Student: The target is a carbohydrate deacetylase from Bacillaceae, and the binder is a nanobody, numbered sequentially rather than by an antibody scheme.

Target: MRNVIINADDFGLCRGVNYGIVDSHRFGIVNSTTMLVNMPGTLHAVELAKVYPELQVGIHLTLTCGRPVSGGVPSLLDERGLFRYTSRIFEEREINVDEVEMEWEAQVDKFLSFGLPLSHIDSHHHVHSFRPLIPVVKRLSERFGIPVRNVPCDGLDAMNVLTDRFSMDFYGDGVSVEGLKRILDSRDEGETLEIMCHPAYVDTYLKGNSSYCEQRLRELDVLTGIKEWAF

Starting design: QVQLVESGGGLVRTGGSLRLSCAASGSTSDIAFTKWYRQAPGLQREWIATIGRGGWTFYASSVEGRFTGSRENEETVYLYLNNLEPEDTAVYYCEVYIYSTKRYYWGQGTQVTVSS

The predicted pose of the binder on its target:
Amino acid sequence: MRNVIINADDFGLCRGVNYGIVDSHRFGIVNSTTMLVNMPGTLHAVELAKVYPELQVGIHLTLTCGRPVSGGVPSLLDERGLFRYTSRIFEEREINVDEVEMEWEAQVDKFLSFGLPLSHIDSHHHVHSFRPLIPVVKRLSERFGIPVRNVPCDGLDAMNVLTDRFSMDFYGDGVSVEGLKRILDSRDEGETLEIMCHPAYVDTYLKGNSSYCEQRLRELDVLTGIKEWAF
Amino acid sequence: QVQLVESGGGLVRTGGSLRLSCAASGSTSDIAFTKWYRQAPGLQREWIATIGRGGWTFYASSVEGRFTGSRENEETVYLYLNNLEPEDTAVYYCEVYIYSTKRYYWGQGTQVTVSS
Repeated sequence: MRNVIINADDFGLCRGVNYGIVDSHRFGIVNSTTMLVNMPGTLHAVELAKVYPELQVGIHLTLTCGRPVSGGVPSLLDERGLFRYTSRIFEEREINVDEVEMEWEAQVDKFLSFGLPLSHIDSHHHVHSFRPLIPVVKRLSERFGIPVRNVPCDGLDAMNVLTDRFSMDFYGDGVSVEGLKRILDSRDEGETLEIMCHPAYVDTYLKGNSSYCEQRLRELDVLTGIKEWAF
Repeated sequence: QVQLVESGGGLVRTGGSLRLSCAASGSTSDIAFTKWYRQAPGLQREWIATIGRGGWTFYASSVEGRFTGSRENEETVYLYLNNLEPEDTAVYYCEVYIYSTKRYYWGQGTQVTVSS
């Protein structure tokens, strides 16, 4: 139990995601989640987090969806004022690190203003593992005294990481009871492990705004399908 | 040590406007955000607005579109109360979070009274 974190990403994206995460916690094995602070479901997620205090809540930093919290980060935005980056951010040659730091500090501050305990840091599309941003992530982790999702990349393994190992294998075609057991069984003795997941019910916002949509229903089914897991 | 003083409250007619001020003094260089709350007689305290260090703002649905927060500098924020209704009558408080102490600090409050 204490050696495994089942983290549901995207808390706050929309109400369908929020309810799917909470049900995966209430009736399933999800024990941790990370919140987007800039999305239509954010306030709803805050309300739910207060109702279920045993669900650990971290921050899900973003540069890839929604609008900025900061007012002064024009290099990060498209002509509509939305974040311009996608999951392909790792292909960028340059990024305005100062504007990212300003924006991510504002995202963390906004989280803290909700009055929730902040357990850890990760990011939408794992953008916190983008090499130019590693110094920003390190400063955030040190400033707030919180661990970071251990995505395999240069520089993160030297930080205060959440777990010894992080698995992305429970995703898409990897979503099954058998796949989840394989990930859990792969642990060395005493090794801490984080598994990401994306359970949700599908609402119209999710359908119109995420390429990973109906697959979240399969995750929800698996994560709630076995009432008591030994890990 | 941090001290907060709210000011700018008073008596105003329905439809009127006020500007509230929250001024922090002491060790104020690391204020993360300032929150505004209000408490009407016999009711629980209600969060209404947050103003971040960088000037970003976030509002409760009950006041969004009518109330506007702004940051003058690291120590001082304003809350502009527009189109006031009798239901807005309350004591208005500010609260700051200080990174170095990891603590919240409250002001004494300022009374807003909206008459018909």

How does this design sit?

Tutor: All the structures and binding outcomes here are computed predictions, not measurements. The nanobody meets a mostly helical patch. In CDR1, its Phe33 rests on target Asp109, Leu112 and Ser113, and its Lys35 hydrogen-bonds to the Ser113 backbone. In CDR2, its Arg53 forms salt bridges with target Glu105 and Asp109, while its Trp56 covers target Val69, Ala106, Asp109 and Lys110. Binder Phe58 and, in CDR3, Tyr99 extend the interface.

Student: The first trial is F33P/Y97Q, replacing that Phe33 and binder Tyr97, which grazes target Leu112. Where does it land relative to the start?

Tutor: Far below it in the predictions, with no reliable pose. Proline removes an aromatic face and constrains the backbone, which may undo the fit, though either substitution could be responsible. The start remains the incumbent, our best design so far.

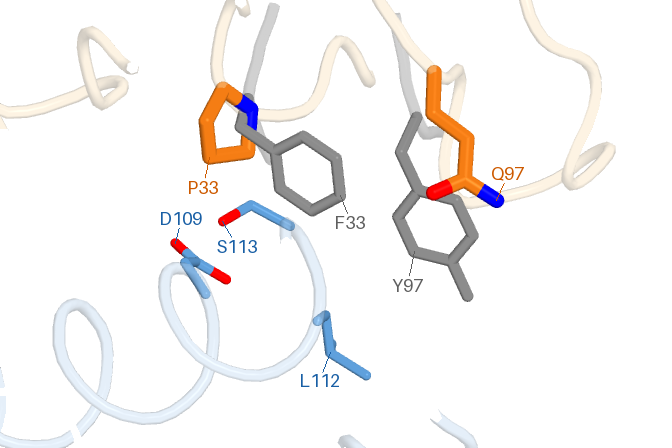
F33P/Y97Q beside target Asp109, Leu112 and Ser113, with old side chains gray, new ones orange and target residues blue. Dashes in these pictures mark polar contacts in a single prediction; a bond that most other predictions lack is treated as absent in the text.

Student: In G54A/Y99R, binder Gly54 has no stable contact, while Tyr99 hydrogen-bonds to target Asp109 and touches Phe144. A help, a hindrance, or neither?

Tutor: A predicted help, so this becomes the incumbent. Ala54 reaches target Ser70, and Arg99 forms a salt bridge with Asp109. That charge pairing may outweigh repulsion from nearby target Arg143, but the substitutions' effects cannot be separated.

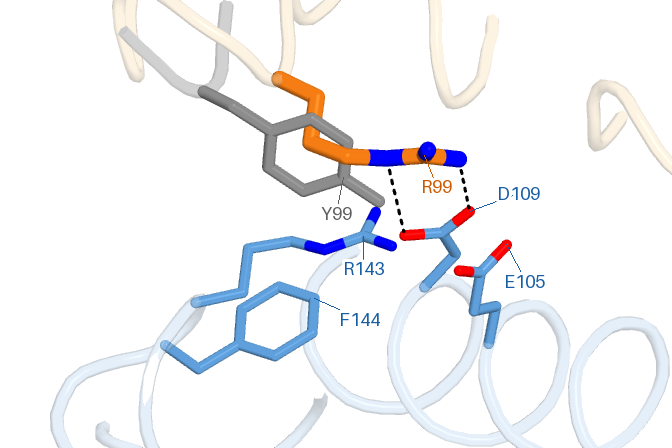
Y99R with target Glu105, Asp109, Arg143 and Phe144.

Student: Next is T50D/A54Y/F58Y. Binder Thr50 brushes target Ser113, Ala54 touches Ser70, and Phe58 lies against Leu43, Lys110 and Phe114. Does binding rise?

Tutor: No, it is predicted to fall, and the incumbent stays. Tyr54 adds contacts with target Met102 and Ala106, but Tyr58 loses Lys110, and binder Trp56 loses Asp109. Asp50 still only brushes Ser113, so its charge may go uncompensated.

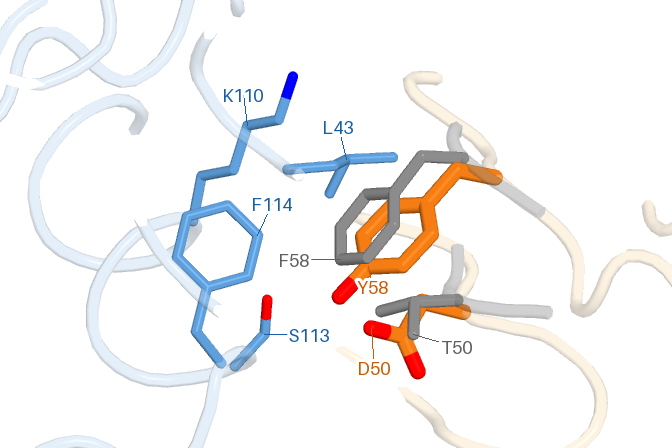
F58Y and T50D with target Leu43, Lys110, Ser113 and Phe114.

Student: A54G/F58E changes the same alanine by target Ser70 and the ring against Leu43, Lys110 and Phe114. Would ordering it give me a better binder?

Tutor: Yes, a better one by prediction, and both substitutions carry forward. Gly54 gives up Ser70, while Glu58 keeps touching Leu43 and Lys110 and forms a salt bridge with the lysine. Complementary charge is a plausible reason, although the glutamate is not tested alone.

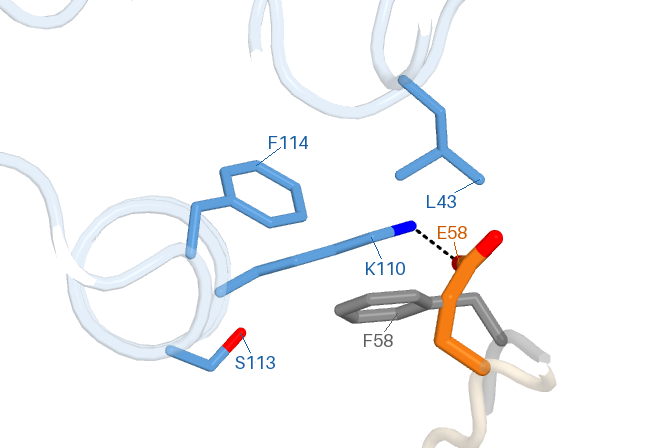
F58E with target Leu43, Lys110, Ser113 and Phe114.

Student: F33Y/R99K alters binder Phe33, on target Asp109, Leu112 and Ser113, and Arg99, which pairs with Asp109 and now touches Phe144. Where does it land relative to the incumbent?

Tutor: Far below it, as modeled, with no dependable pose. Both substitutions look conservative, but tyrosine adds a hydroxyl that needs room and a partner, and lysine lacks arginine's flat, hydrogen-bonding guanidinium group. Either difference might matter.

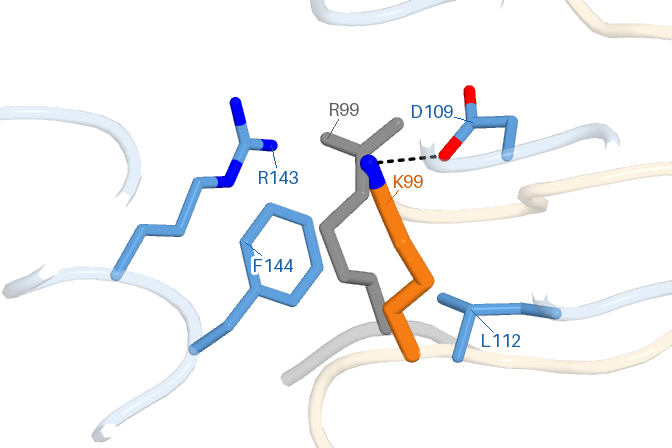
R99K with target Asp109, Leu112, Arg143 and Phe144.

Student: What is your verdict on F33Q/E58P, replacing that same phenylalanine and the glutamate paired with target Lys110?

Tutor: A large predicted hindrance. The binder's placement becomes uncertain, so I can only infer why. Glutamine puts a polar group where a ring meets target Leu112, and proline removes the charge at 58 and may distort the backbone.

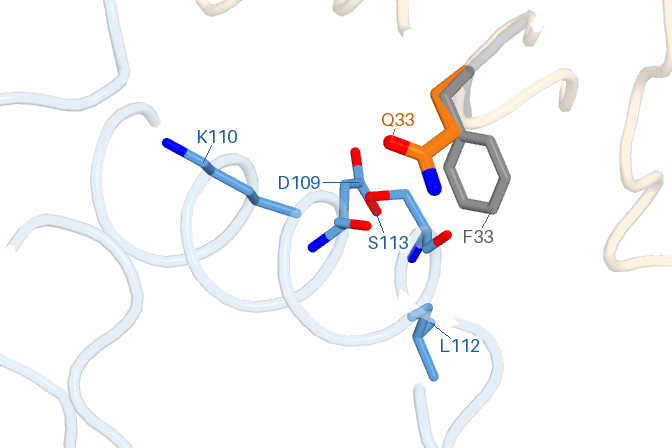
F33Q, overlaid on the earlier design's pose, with target Asp109, Lys110, Leu112 and Ser113.

Student: Does binding rise after E58R/R99Y? The old residues pair with target Lys110 and Asp109, respectively.

Tutor: No, predicted binding falls sharply, and no convincing pose emerges. Neither original salt bridge can survive, and Arg58 would bring positive charge toward Lys110, so poorer charge matching is a likely cause.

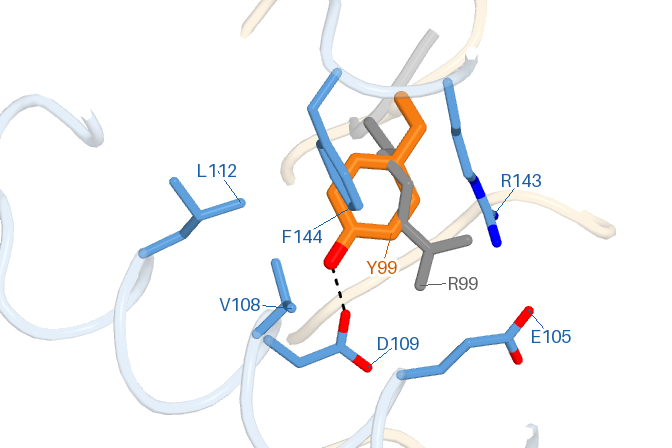
R99Y with target Glu105, Asp109, Leu112, Arg143 and Phe144.

Student: F33W/T50L enlarges the ring on target Asp109, Leu112 and Ser113, and replaces the threonine skimming Ser113. Would ordering it give me a better binder?

Tutor: No, a far worse one is expected, again without a settled pose. Tryptophan is aromatic too, but it or the leucine may crowd the helix around Ser113.

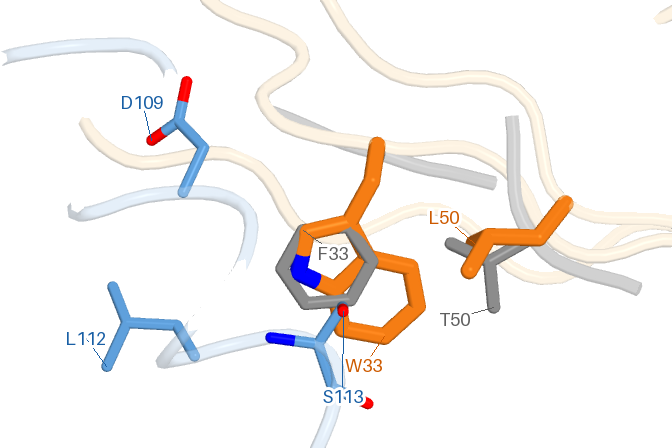
F33W/T50L with target Asp109, Leu112 and Ser113.

Student: In A32K/K102V, binder Ala32 touches target Asp109, and Lys102 has no lasting contact. Where does this variant land?

Tutor: Below the incumbent in the predictions. Lys32 touches Asp109 without forming a salt bridge, and Val102 finds no steady partner. The contacts don't explain the decline.

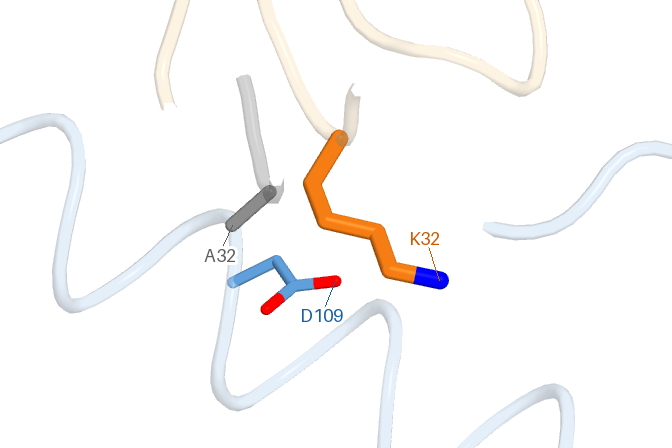
A32K with target Asp109.

Student: And your verdict on A32S/R99Y? Both old residues contact target Asp109, and the arginine also leans on Phe144.

Tutor: A large hindrance, as computed. Ser32 hydrogen-bonds to Asp109, while Tyr99 lies against target Leu112, Arg143 and Phe144. These contacts apparently cannot replace the salt bridge from position 99.

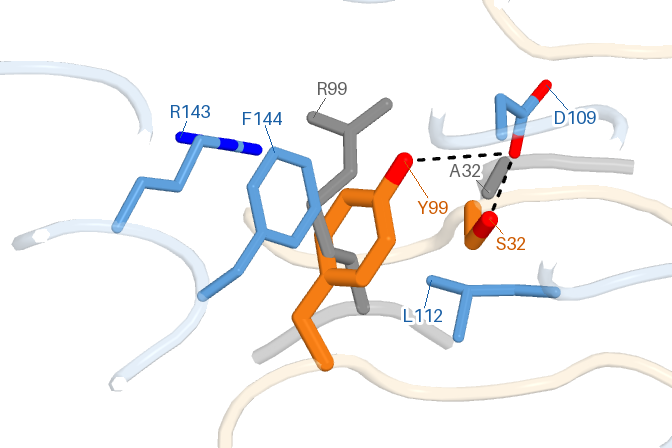
A32S/R99Y with target Asp109, Leu112, Arg143 and Phe144.

Student: A32P/R99W replaces those same partners of target Asp109. Does binding rise?

Tutor: No, modeled binding drops steeply. Pro32 still touches Asp109, but Trp99 rests on Leu112 and Phe144 and leaves the aspartate. Binder Asp30 and Arg53 gain salt bridges to target Arg143 and Asp109, respectively, which suggests that charge pairs elsewhere do not make up for losing Arg99. Proline may also strain CDR1.

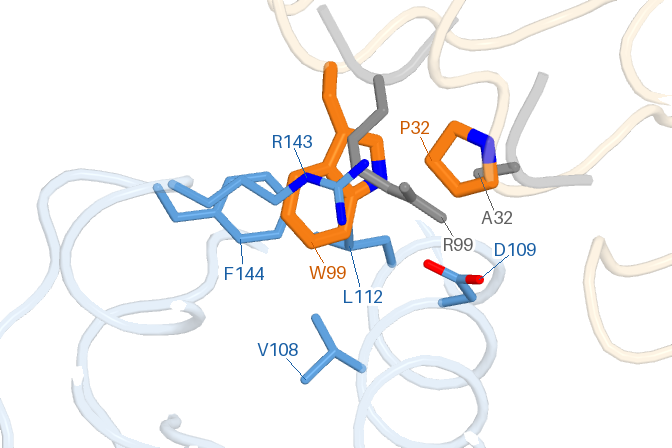
A32P/R99W with target Val108, Asp109, Leu112, Arg143 and Phe144.

Student: F33K/K102L changes the ring on target Asp109, Leu112 and Ser113, plus the unengaged lysine. Would I get a better binder by ordering it?

Tutor: No, the prediction is a much worse binder with no trustworthy pose. The likelier cause is exchanging a hydrophobic ring for a flexible, charged chain, since position 102 has no steady contact to lose.

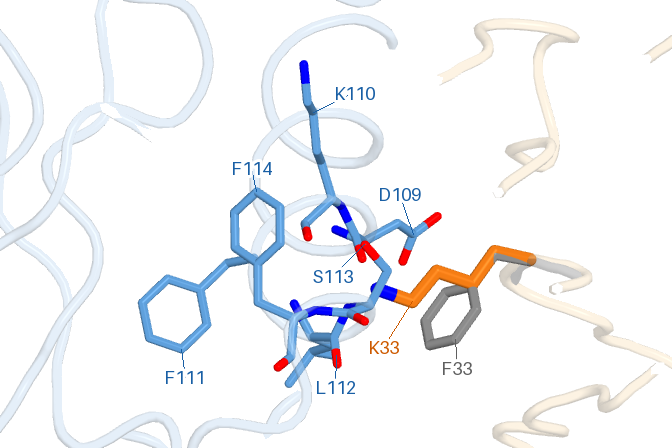
F33K, overlaid on the earlier design's pose, with target Asp109 through Phe114.

Student: F33Y/Y97F/R99M changes that ring, the tyrosine grazing target Leu112, and the arginine on Asp109 and Phe144. Where does it land?

Tutor: Far below the incumbent, by prediction, and its placement is unresolved. Methionine cannot form the salt bridge, and Tyr33 again accompanies a lost pose, though no substitution is isolated.

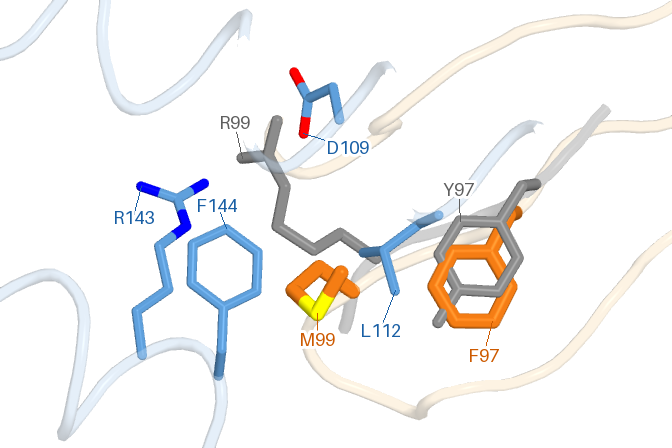
R99M and Y97F with target Asp109, Leu112, Arg143 and Phe144.

Student: In G54A/E58V/K102A, binder Gly54 and Lys102 lack stable contacts, while Glu58 touches target Leu43 and pairs with Lys110. Help, hindrance, or neither?

Tutor: A predicted help, making this the incumbent. Ala54 touches target Ser70 and makes a backbone-to-backbone hydrogen bond with Gly71. Val58 keeps only Leu43, Ala102 stays unengaged, and binder Trp56 gains target Ser113. The new loop contacts may offset the lost salt bridge, but the credit belongs to the combination.

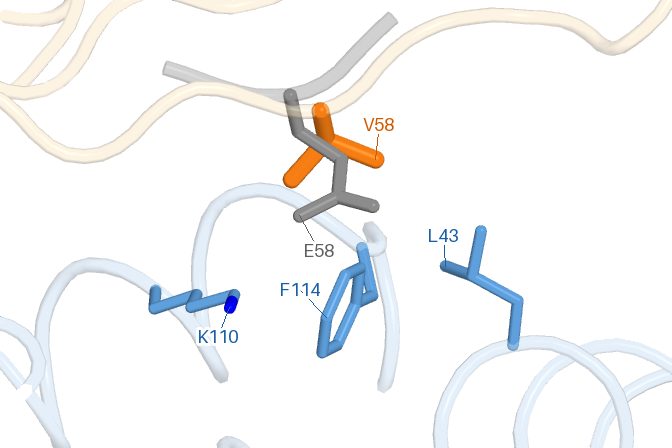
E58V with target Leu43, Lys110 and Phe114.

Student: Which design is best overall?

Tutor: That one, carrying G54A/F58V/Y99R/K102A relative to the start. It is predicted to bind far better than the starting design, and its interface is modeled with confidence.

Final design: QVQLVESGGGLVRTGGSLRLSCAASGSTSDIAFTKWYRQAPGLQREWIATIGRAGWTVYASSVEGRFTGSRENEETVYLYLNNLEPEDTAVYYCEVYIRSTARYYWGQGTQVTVSS

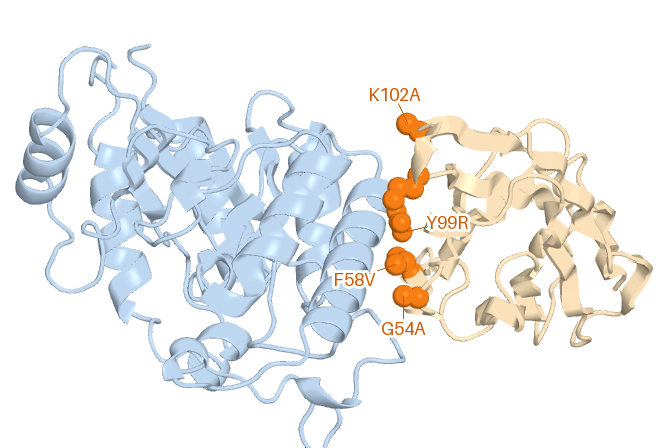
The whole final complex, with the target pale blue, the binder pale orange and side chains differing from the start as orange spheres.

Student: So what does this target want from a binder?

Tutor: The predictions favor a close fit around target Asp109 through Ser113. That means phenylalanine at binder position 33 and arginine at 99, pairing with Asp109 and touching Phe144. A small alanine at 32 supports them, as do binder Lys35 on Ser113 and the broad ring of Trp56, although these last two are never varied.

Alanine at 54 suits the target's Ser70 and Gly71 loop. At 58, valine and glutamate both appear in improved designs and both touch target Leu43, so a salt bridge to Lys110 seems optional. Position 102 carries no steady contact.

The predictions argue against replacing Phe33 or Arg99, even with close relatives, and more tentatively against proline or arginine at 58. Every trial combines substitutions, so these preferences are inferences, firmest where the pattern recurs.